The surface this antibody Fv covers, on a DUF397 domain-containing protein from Nocardia, is made of helices, a loop and the edges of neighboring strands, with charged and nonpolar side chains interspersed. Every structure and effect described here is computed, not measured. Residues are numbered sequentially along each chain, not by an antibody convention.

Target: MATTAGARSGDTGWFTSSRSNNGNQCVEVRFDGEAVLIRDSKYRRDPAADPAAEPVITVPAALWSDFLGALRAGRPHPGLGTEPTADGGMLLRHGTITLRYTAAEWQAFLAGVHDREFDRALAAPGR

Starting design: VH: EVQLVESGGGLIQPGGSLRLSCVVSGFNINNYGISWIRQAPGKGLEWVSVILIGGFTEYADSVKGRFTISRDSSQNTLYLQMNSLRAEDTAVYYCARLTGKDDAWGQGTLVTVSS VL: DIQMTQSPSPLSASVGDRVTITCQASQDISKYLNWYQQKPGKAPKLLIHDATNLHAGVPSRFSGSGSGTDFTFTISSLQPEDIATYYCQQYYELPFTFGGGTKVEIK

Co-folded model of the target and the binder:
Amino acid sequence: MATTAGARSGDTGWFTSSRSNNGNQCVEVRFDGEAVLIRDSKYRRDPAADPAAEPVITVPAALWSDFLGALRAGRPHPGLGTEPTADGGMLLRHGTITLRYTAAEWQAFLAGVHDREFDRALAAPGR
Amino acid sequence: EVQLVESGGGLIQPGGSLRLSCVVSGFNINNYGISWIRQAPGKGLEWVSVILIGGFTEYADSVKGRFTISRDSSQNTLYLQMNSLRAEDTAVYYCARLTGKDDAWGQGTLVTVSS
Amino acid sequence: DIQMTQSPSPLSASVGDRVTITCQASQDISKYLNWYQQKPGKAPKLLIHDATNLHAGVPSRFSGSGSGTDFTFTISSLQPEDIATYYCQQYYELPFTFGGGTKVEIK
């Protein structure tokens, strides 16, 4: 299956990188008006987890665009923090919310970032 | 204390190959983008290549197809494999973490490509 | 690729002079610009990161300003030990690029 790179316009449902292992281990992203929402697909695999308490990071679209540029350049981003874990995974932090991703989940996400799969309809930084 | 120490430079004829090493201490190389930068004698700084978190690599057009960046996580070591060397590749080669506030550079290793 | 145009190149000044070096990016790079000092035979040394922030241990006579495309580096009172070549460098996007350098000499 061919991967389609390019910006998405408008609001979306939840989506992931085309490089993600399909199903239940991925970084999920949603565009909603002037906001971008990020969550962890693993949360919903726990039958004891409260759906109303699912942690979701919400950031402005402009902050998201700058974060994607930071990832593509290997720069840290002060508003959406990343911290490697000892097992090779990644913590993603905003405000009081922390999402934890495995190495495989994060690598698939970064592949999508480099392929411009998470860009909004506006051109990415460096156009 | 953060240290980056390059080695493997030397004199080589055009068309030859060299592998540079950069041994890192004070941080885990998998947690940062690490670059090679070079400086020809009497010239400015030129970025050569990077390996990022997650393993993505990129190269300057002048070396693409000839140079390969890699790392060995168990040795905390970065490599630059340089093939098909040319006279214009003559330079001091630095490894560096170019992340703004957390910037760190090695002392450099000289590569001379001359017949 | 983002081109970094640095001026002047070279520069001669007297001890105590205010020295100003400018760097212009070919596109908006926000604040993602570093200033380096390099003395002969040595690796570059970071002086200013994120356009305006003085790196730890760097004397306060060094400063940086600007954002977007136009950036300025200033030595408020030039000292003999400031003889060096100065480089700007953008890290907004790959490939990272450097200005051509400004060699500062004492008259």

The starting design serves as the first working design.

Trial 1 changes F to N at heavy-chain position 56, in CDR-H2, where the phenyl ring packs against target H114. The edit is predicted to weaken binding greatly. No reliable pose emerges, probably because a small amide cannot replace a broad ring against histidine.

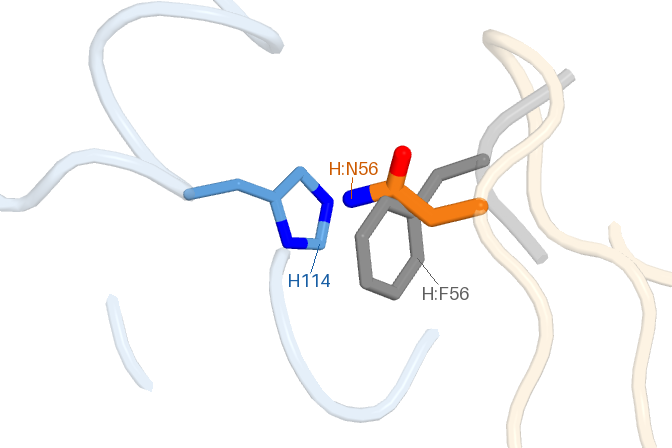
F to N at heavy-chain position 56 beside target H114, with the old side chain gray, the new one orange and target residues blue. Throughout, dashed lines are the polar contacts of just the one model drawn; the discussion ignores those that don't recur across predictions.

Trial 2 takes the same ring off target H114 with F to T at heavy-chain position 56. Think of this as a large downgrade to predicted binding. The placement is again uncertain, and threonine likely lacks the necessary reach and flat surface.

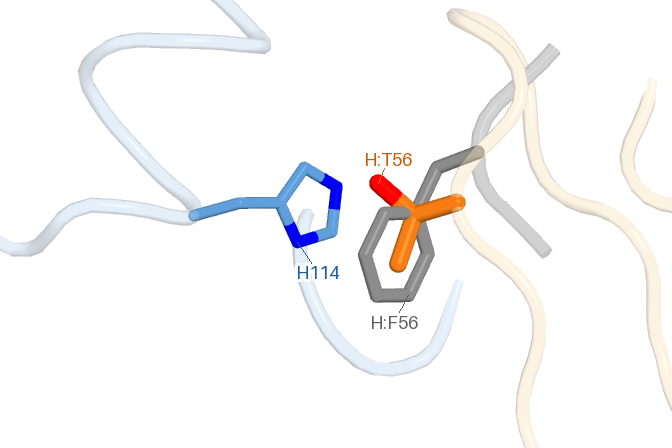
F to T at heavy-chain position 56, with target H114.

Trial 3 combines Y to E at light-chain position 32 with L to Q at light-chain position 94. The tyrosine hydrogen-bonds to target D66 and R75 and lies against R75, while the leucine grazes R72 and A73. The modeled complex suggests much looser binding than the working design's. No dependable pose results. Glutamate might repel D66, but the edits cannot be judged separately.

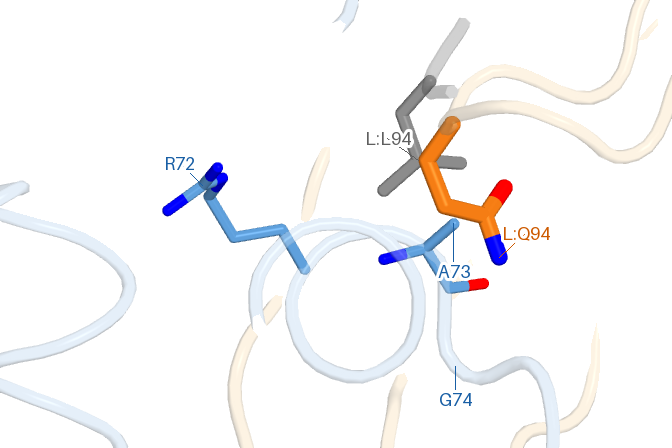
L to Q at light-chain position 94, overlaid on the earlier pose, with target R72, A73 and G74.

Trial 4 changes Y to Q at light-chain position 91, in CDR-L3, which rests against target R75 and makes a backbone hydrogen bond to it. Predicted binding weakens sharply, and the pose becomes uncertain. Glutamine has the same backbone, so the likely loss is the ring, a good partner for arginine's flat, charged end.

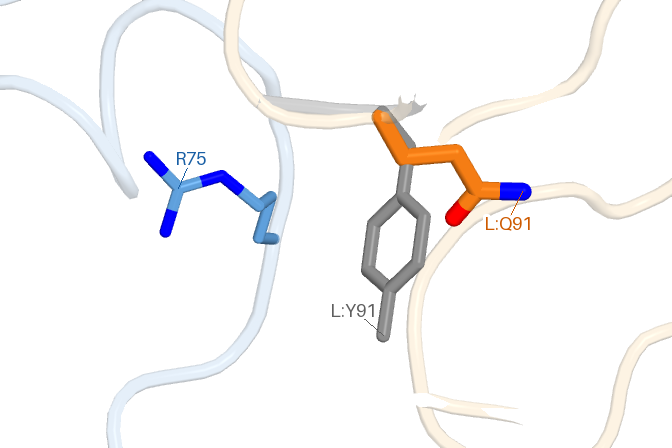
Y to Q at light-chain position 91, overlaid on the earlier pose, with target R75.

Trial 5 pairs I to Y at heavy-chain position 53 with Y to F at light-chain position 32. The isoleucine brushes target M90 and L110, and the tyrosine bonds to D66 and R75. The pair is a downgrade to predicted binding. Heavy-chain Y53 packs against target P84, M90, W106 and L110 and hydrogen-bonds to the backbone of G88 and G89. Light-chain F32 stays against R75 but loses the hydrogen bonds. The missing hydroxyl may outweigh the added packing, though Y53 could itself be costly.

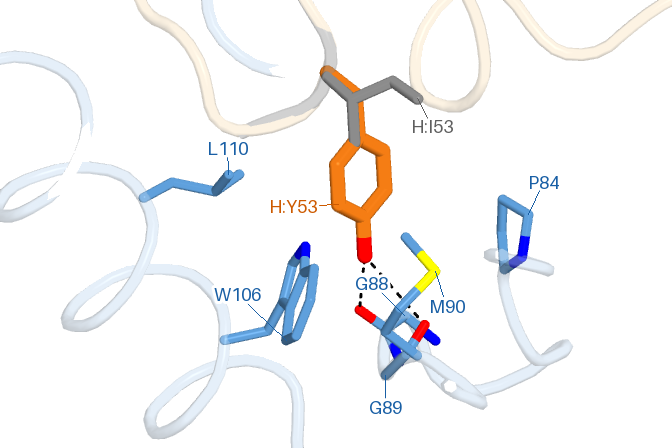
I to Y at heavy-chain position 53, with target P84, G88, G89, M90, W106 and L110.

Trial 6 changes I to E at heavy-chain position 53, again replacing the light touch on target M90 and L110. The modeled complex suggests tighter binding, and this variant becomes the working design. The glutamate only skims target L71, M90 and W106, while heavy-chain L52 gains packing against R72. These contacts do not clearly explain the gain, although the loop may settle better.

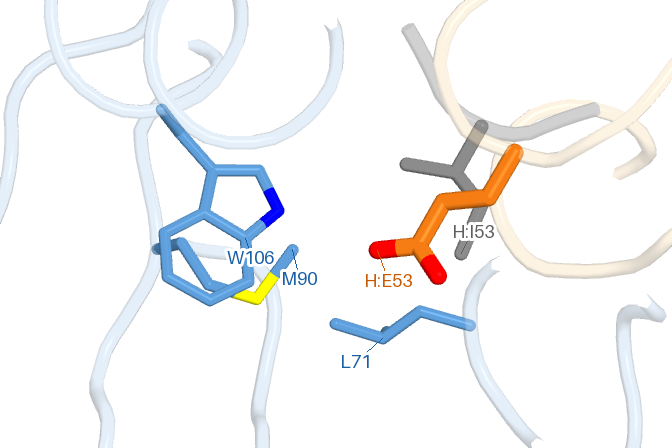
I to E at heavy-chain position 53, with target L71, M90 and W106.

Trial 7 makes G to K at heavy-chain position 54 and Y to N at light-chain position 91. The glycine lightly touches target Q107 and L110, and the tyrosine lies against R75. Together they are predicted to weaken binding greatly, leaving no trustworthy pose. Losing the ring could suffice, so lysine's effect is unknown.

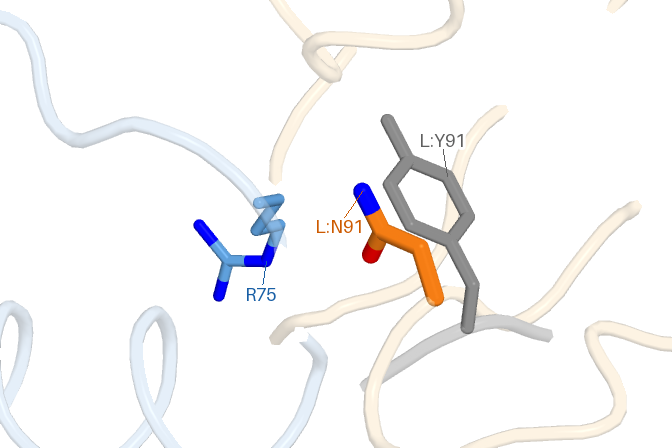
Y to N at light-chain position 91, with target R75.

Trial 8 joins F to R at heavy-chain position 56, the partner of target H114, with Y to F at light-chain position 92, whose backbone bonds to R75. The computed result is a steep downgrade to binding. Yet heavy-chain R56 packs against H114 and hydrogen-bonds to it, and light-chain F92 keeps the backbone bond. The contacts leave the loss unexplained, though arginine may be a poor substitute for a neutral ring.

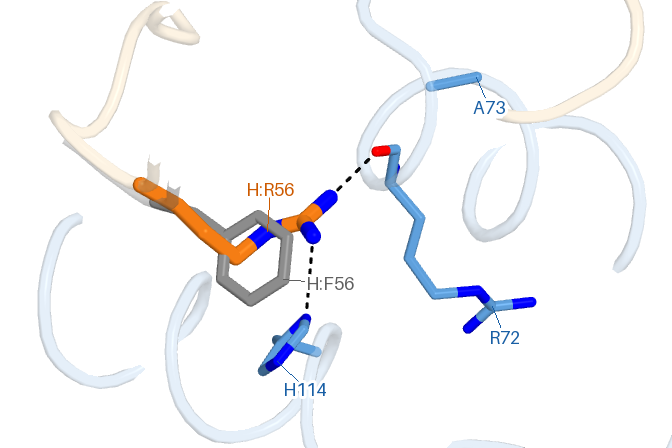
F to R at heavy-chain position 56, with target R72, A73 and H114.

Trial 9 makes G to N at heavy-chain position 54, beside target Q107 and L110, and Y to I at light-chain position 92, the backbone partner of R75. Modeling suggests far looser binding, with no settled pose. Either edit might disturb its loop's shape.

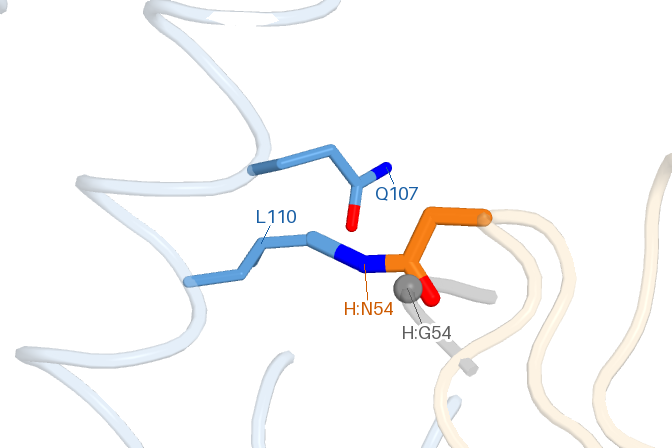
G to N at heavy-chain position 54, with target Q107 and L110.

Trial 10 changes Y to D at light-chain position 91, replacing the ring against target R75. Predicted binding weakens greatly, and no reliable pose is found. An opposite charge might seem ideal for arginine, but short aspartate apparently cannot replace the ring's packing.

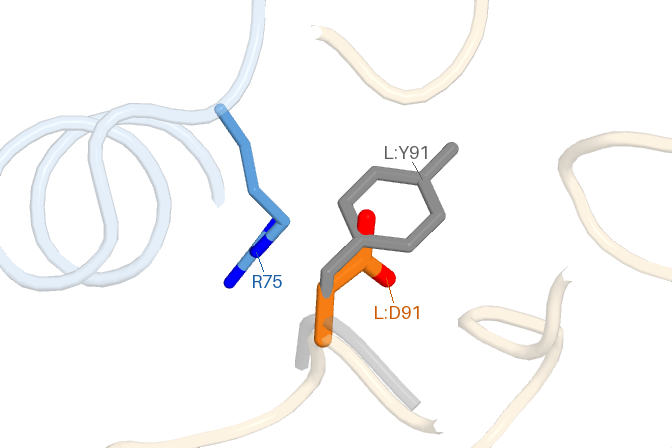
Y to D at light-chain position 91, overlaid on the earlier pose, with target R75.

Trial 11 combines L to F at heavy-chain position 52, which lies against target R72 and A73, with F to N at heavy-chain position 56, against H114. Think of the pair as a major downgrade to predicted binding. The pose is uncertain, as with N56 alone, so little is learned about F52.

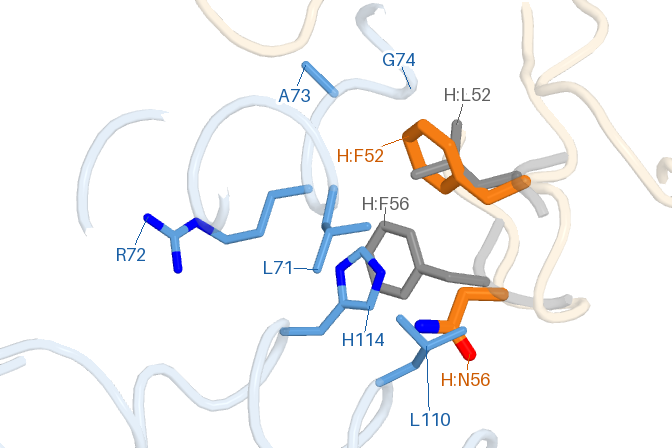
L to F at heavy-chain position 52 and F to N at 56, overlaid on the earlier pose, with target R72, A73, L110 and H114.

Trial 12 makes G to I at heavy-chain position 54, near target Q107 and L110, and Y to S at light-chain position 32, which engages D66 and R75. The model suggests much looser binding and offers no firm placement. Serine keeps a hydroxyl but probably cannot span the tyrosine's distance, and branched isoleucine may also contribute.

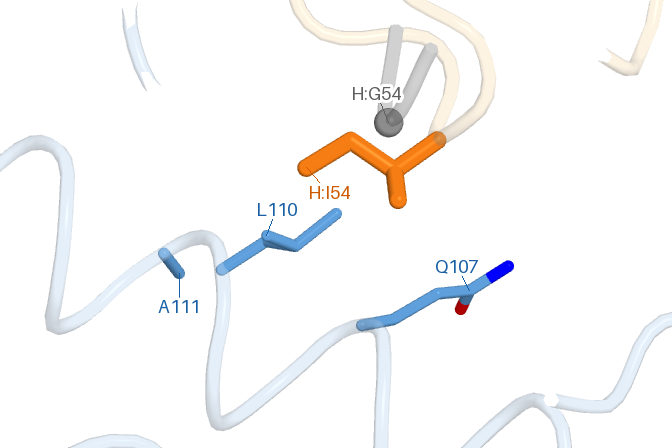
G to I at heavy-chain position 54, with target Q107, L110 and A111.

Trial 13 makes G to Q at heavy-chain position 54, beside target Q107 and L110, and F to Y at heavy-chain position 56, against H114. Predicted binding is essentially unchanged, and the working design stays. Q54 packs against target W106 and L110 and forms a backbone hydrogen bond to Q107, while Y56 stays on H114. However, heavy-chain N31 loses its packing on P84, as does L52 on R72. Gains and losses may cancel, and position 54 evidently can hold a side chain.

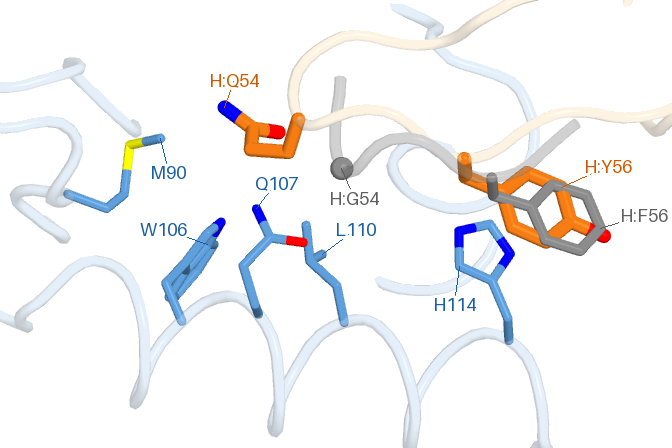
G to Q at heavy-chain position 54 and F to Y at 56, with target W106, Q107, L110 and H114.

Trial 14 changes Y to Q at light-chain position 32 and Y to D at light-chain position 91. Both rings flank target R75, and Y32 also bonds to D66. This is a severe downgrade to predicted binding, without a credible pose. D91 alone does similar harm, so glutamine's share is unknown.

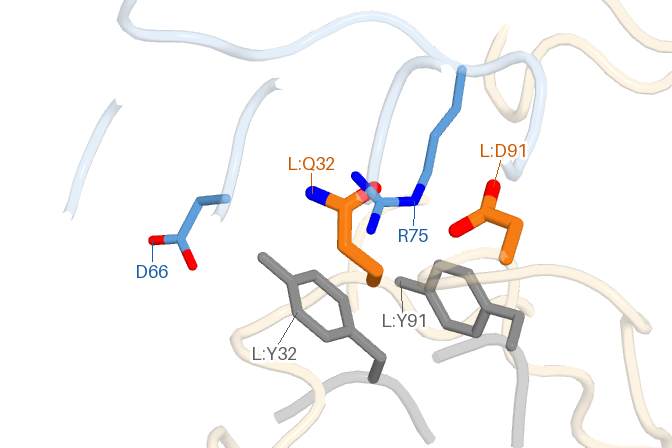
Y to Q at light-chain position 32 and Y to D at 91, with target D66 and R75.

Trial 15 makes N to Y at heavy-chain position 31 and I to V at heavy-chain position 34, both in CDR-H1. The asparagine rests on target P84, and the isoleucine has no lasting target contact. The modeled complex suggests tighter binding, and both edits enter the working design. Y31 covers target P84 and M90, V34 still makes no stable contact, and heavy-chain G54 gains a backbone hydrogen bond to Q107. A ring plausibly suits this nonpolar patch, but valine may help indirectly.

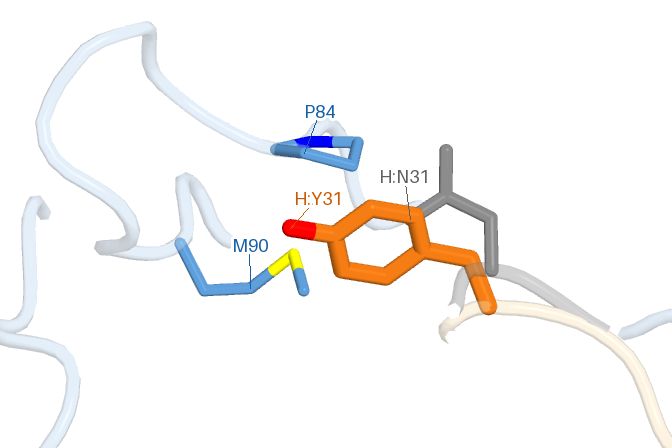
N to Y at heavy-chain position 31, with target P84 and M90.

Trial 16 makes L to V at heavy-chain position 52, which packs against target R72, and F to L at light-chain position 96, against A73. Predicted binding weakens greatly, and the pose is unresolved. Both side chains shrink, and either could leave a gap at this helix.

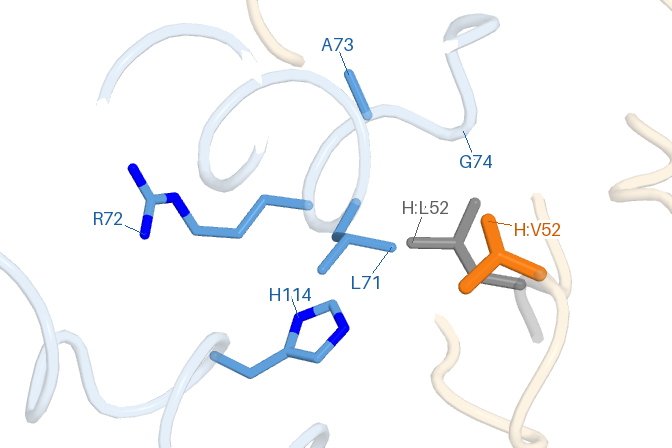
L to V at heavy-chain position 52, overlaid on the earlier pose, with target L71, R72, A73, G74 and H114.

Trial 17 changes Y to I at light-chain position 91, the ring alongside target R75. Think of this as a large downgrade to expected binding. No reliable pose forms, suggesting that nonpolar bulk cannot stand in for an aromatic face.

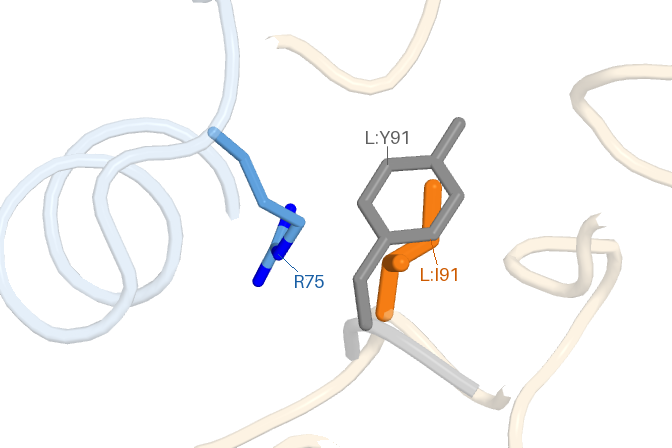
Y to I at light-chain position 91, overlaid on the earlier pose, with target R75.

The best design comes from trial 15 and carries three heavy-chain edits: N to Y at position 31, I to V at position 34 and I to E at position 53. It is predicted to bind far better than the starting design, with a confidently modeled interface.

Final design: VH: EVQLVESGGGLIQPGGSLRLSCVVSGFNINYYGVSWIRQAPGKGLEWVSVILEGGFTEYADSVKGRFTISRDSSQNTLYLQMNSLRAEDTAVYYCARLTGKDDAWGQGTLVTVSS VL: DIQMTQSPSPLSASVGDRVTITCQASQDISKYLNWYQQKPGKAPKLLIHDATNLHAGVPSRFSGSGSGTDFTFTISSLQPEDIATYYCQQYYELPFTFGGGTKVEIK

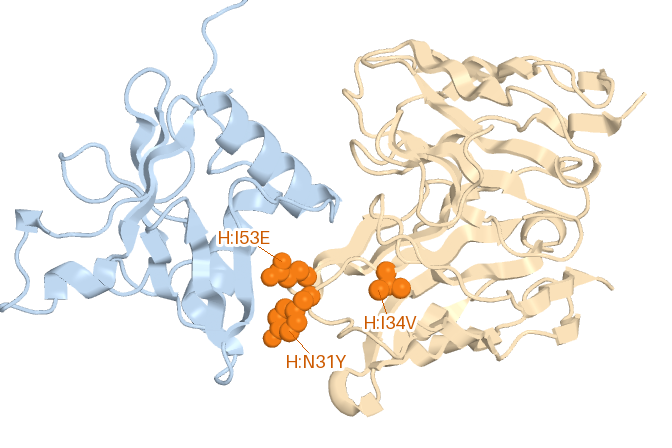
The final complex, with the target pale blue, the binder pale orange and side chains that differ from the start as orange spheres.

The predictions favor a binder that surrounds target R75 with light-chain tyrosines. Y91 supplies a ring, Y32 adds a hydroxyl that reaches D66, and the backbones of positions 91 and 92 provide hydrogen bonds. Nonpolar side chains cover the adjacent helix, with light-chain L94 and F96 on target A73 and heavy-chain L52 on R72, while heavy-chain T99 meets P76.

Elsewhere on the heavy chain, the predictions favor an aromatic ring at position 56, where phenylalanine covers target L110, A111 and H114. They also favor Y31, alongside V34, over P84 and M90, and glutamate at position 53, which in the final model hydrogen-bonds to W106 and packs against L110. Glycine suffices at position 54, bonding to Q107 through its backbone.

The clearest edits to avoid are small polar residues at heavy-chain position 56 and polar, acidic or aliphatic replacements at light-chain position 91. Replacing light-chain Y32, or shrinking the side chains against target R72 and A73, also looks unfavorable, though that evidence comes only from paired edits.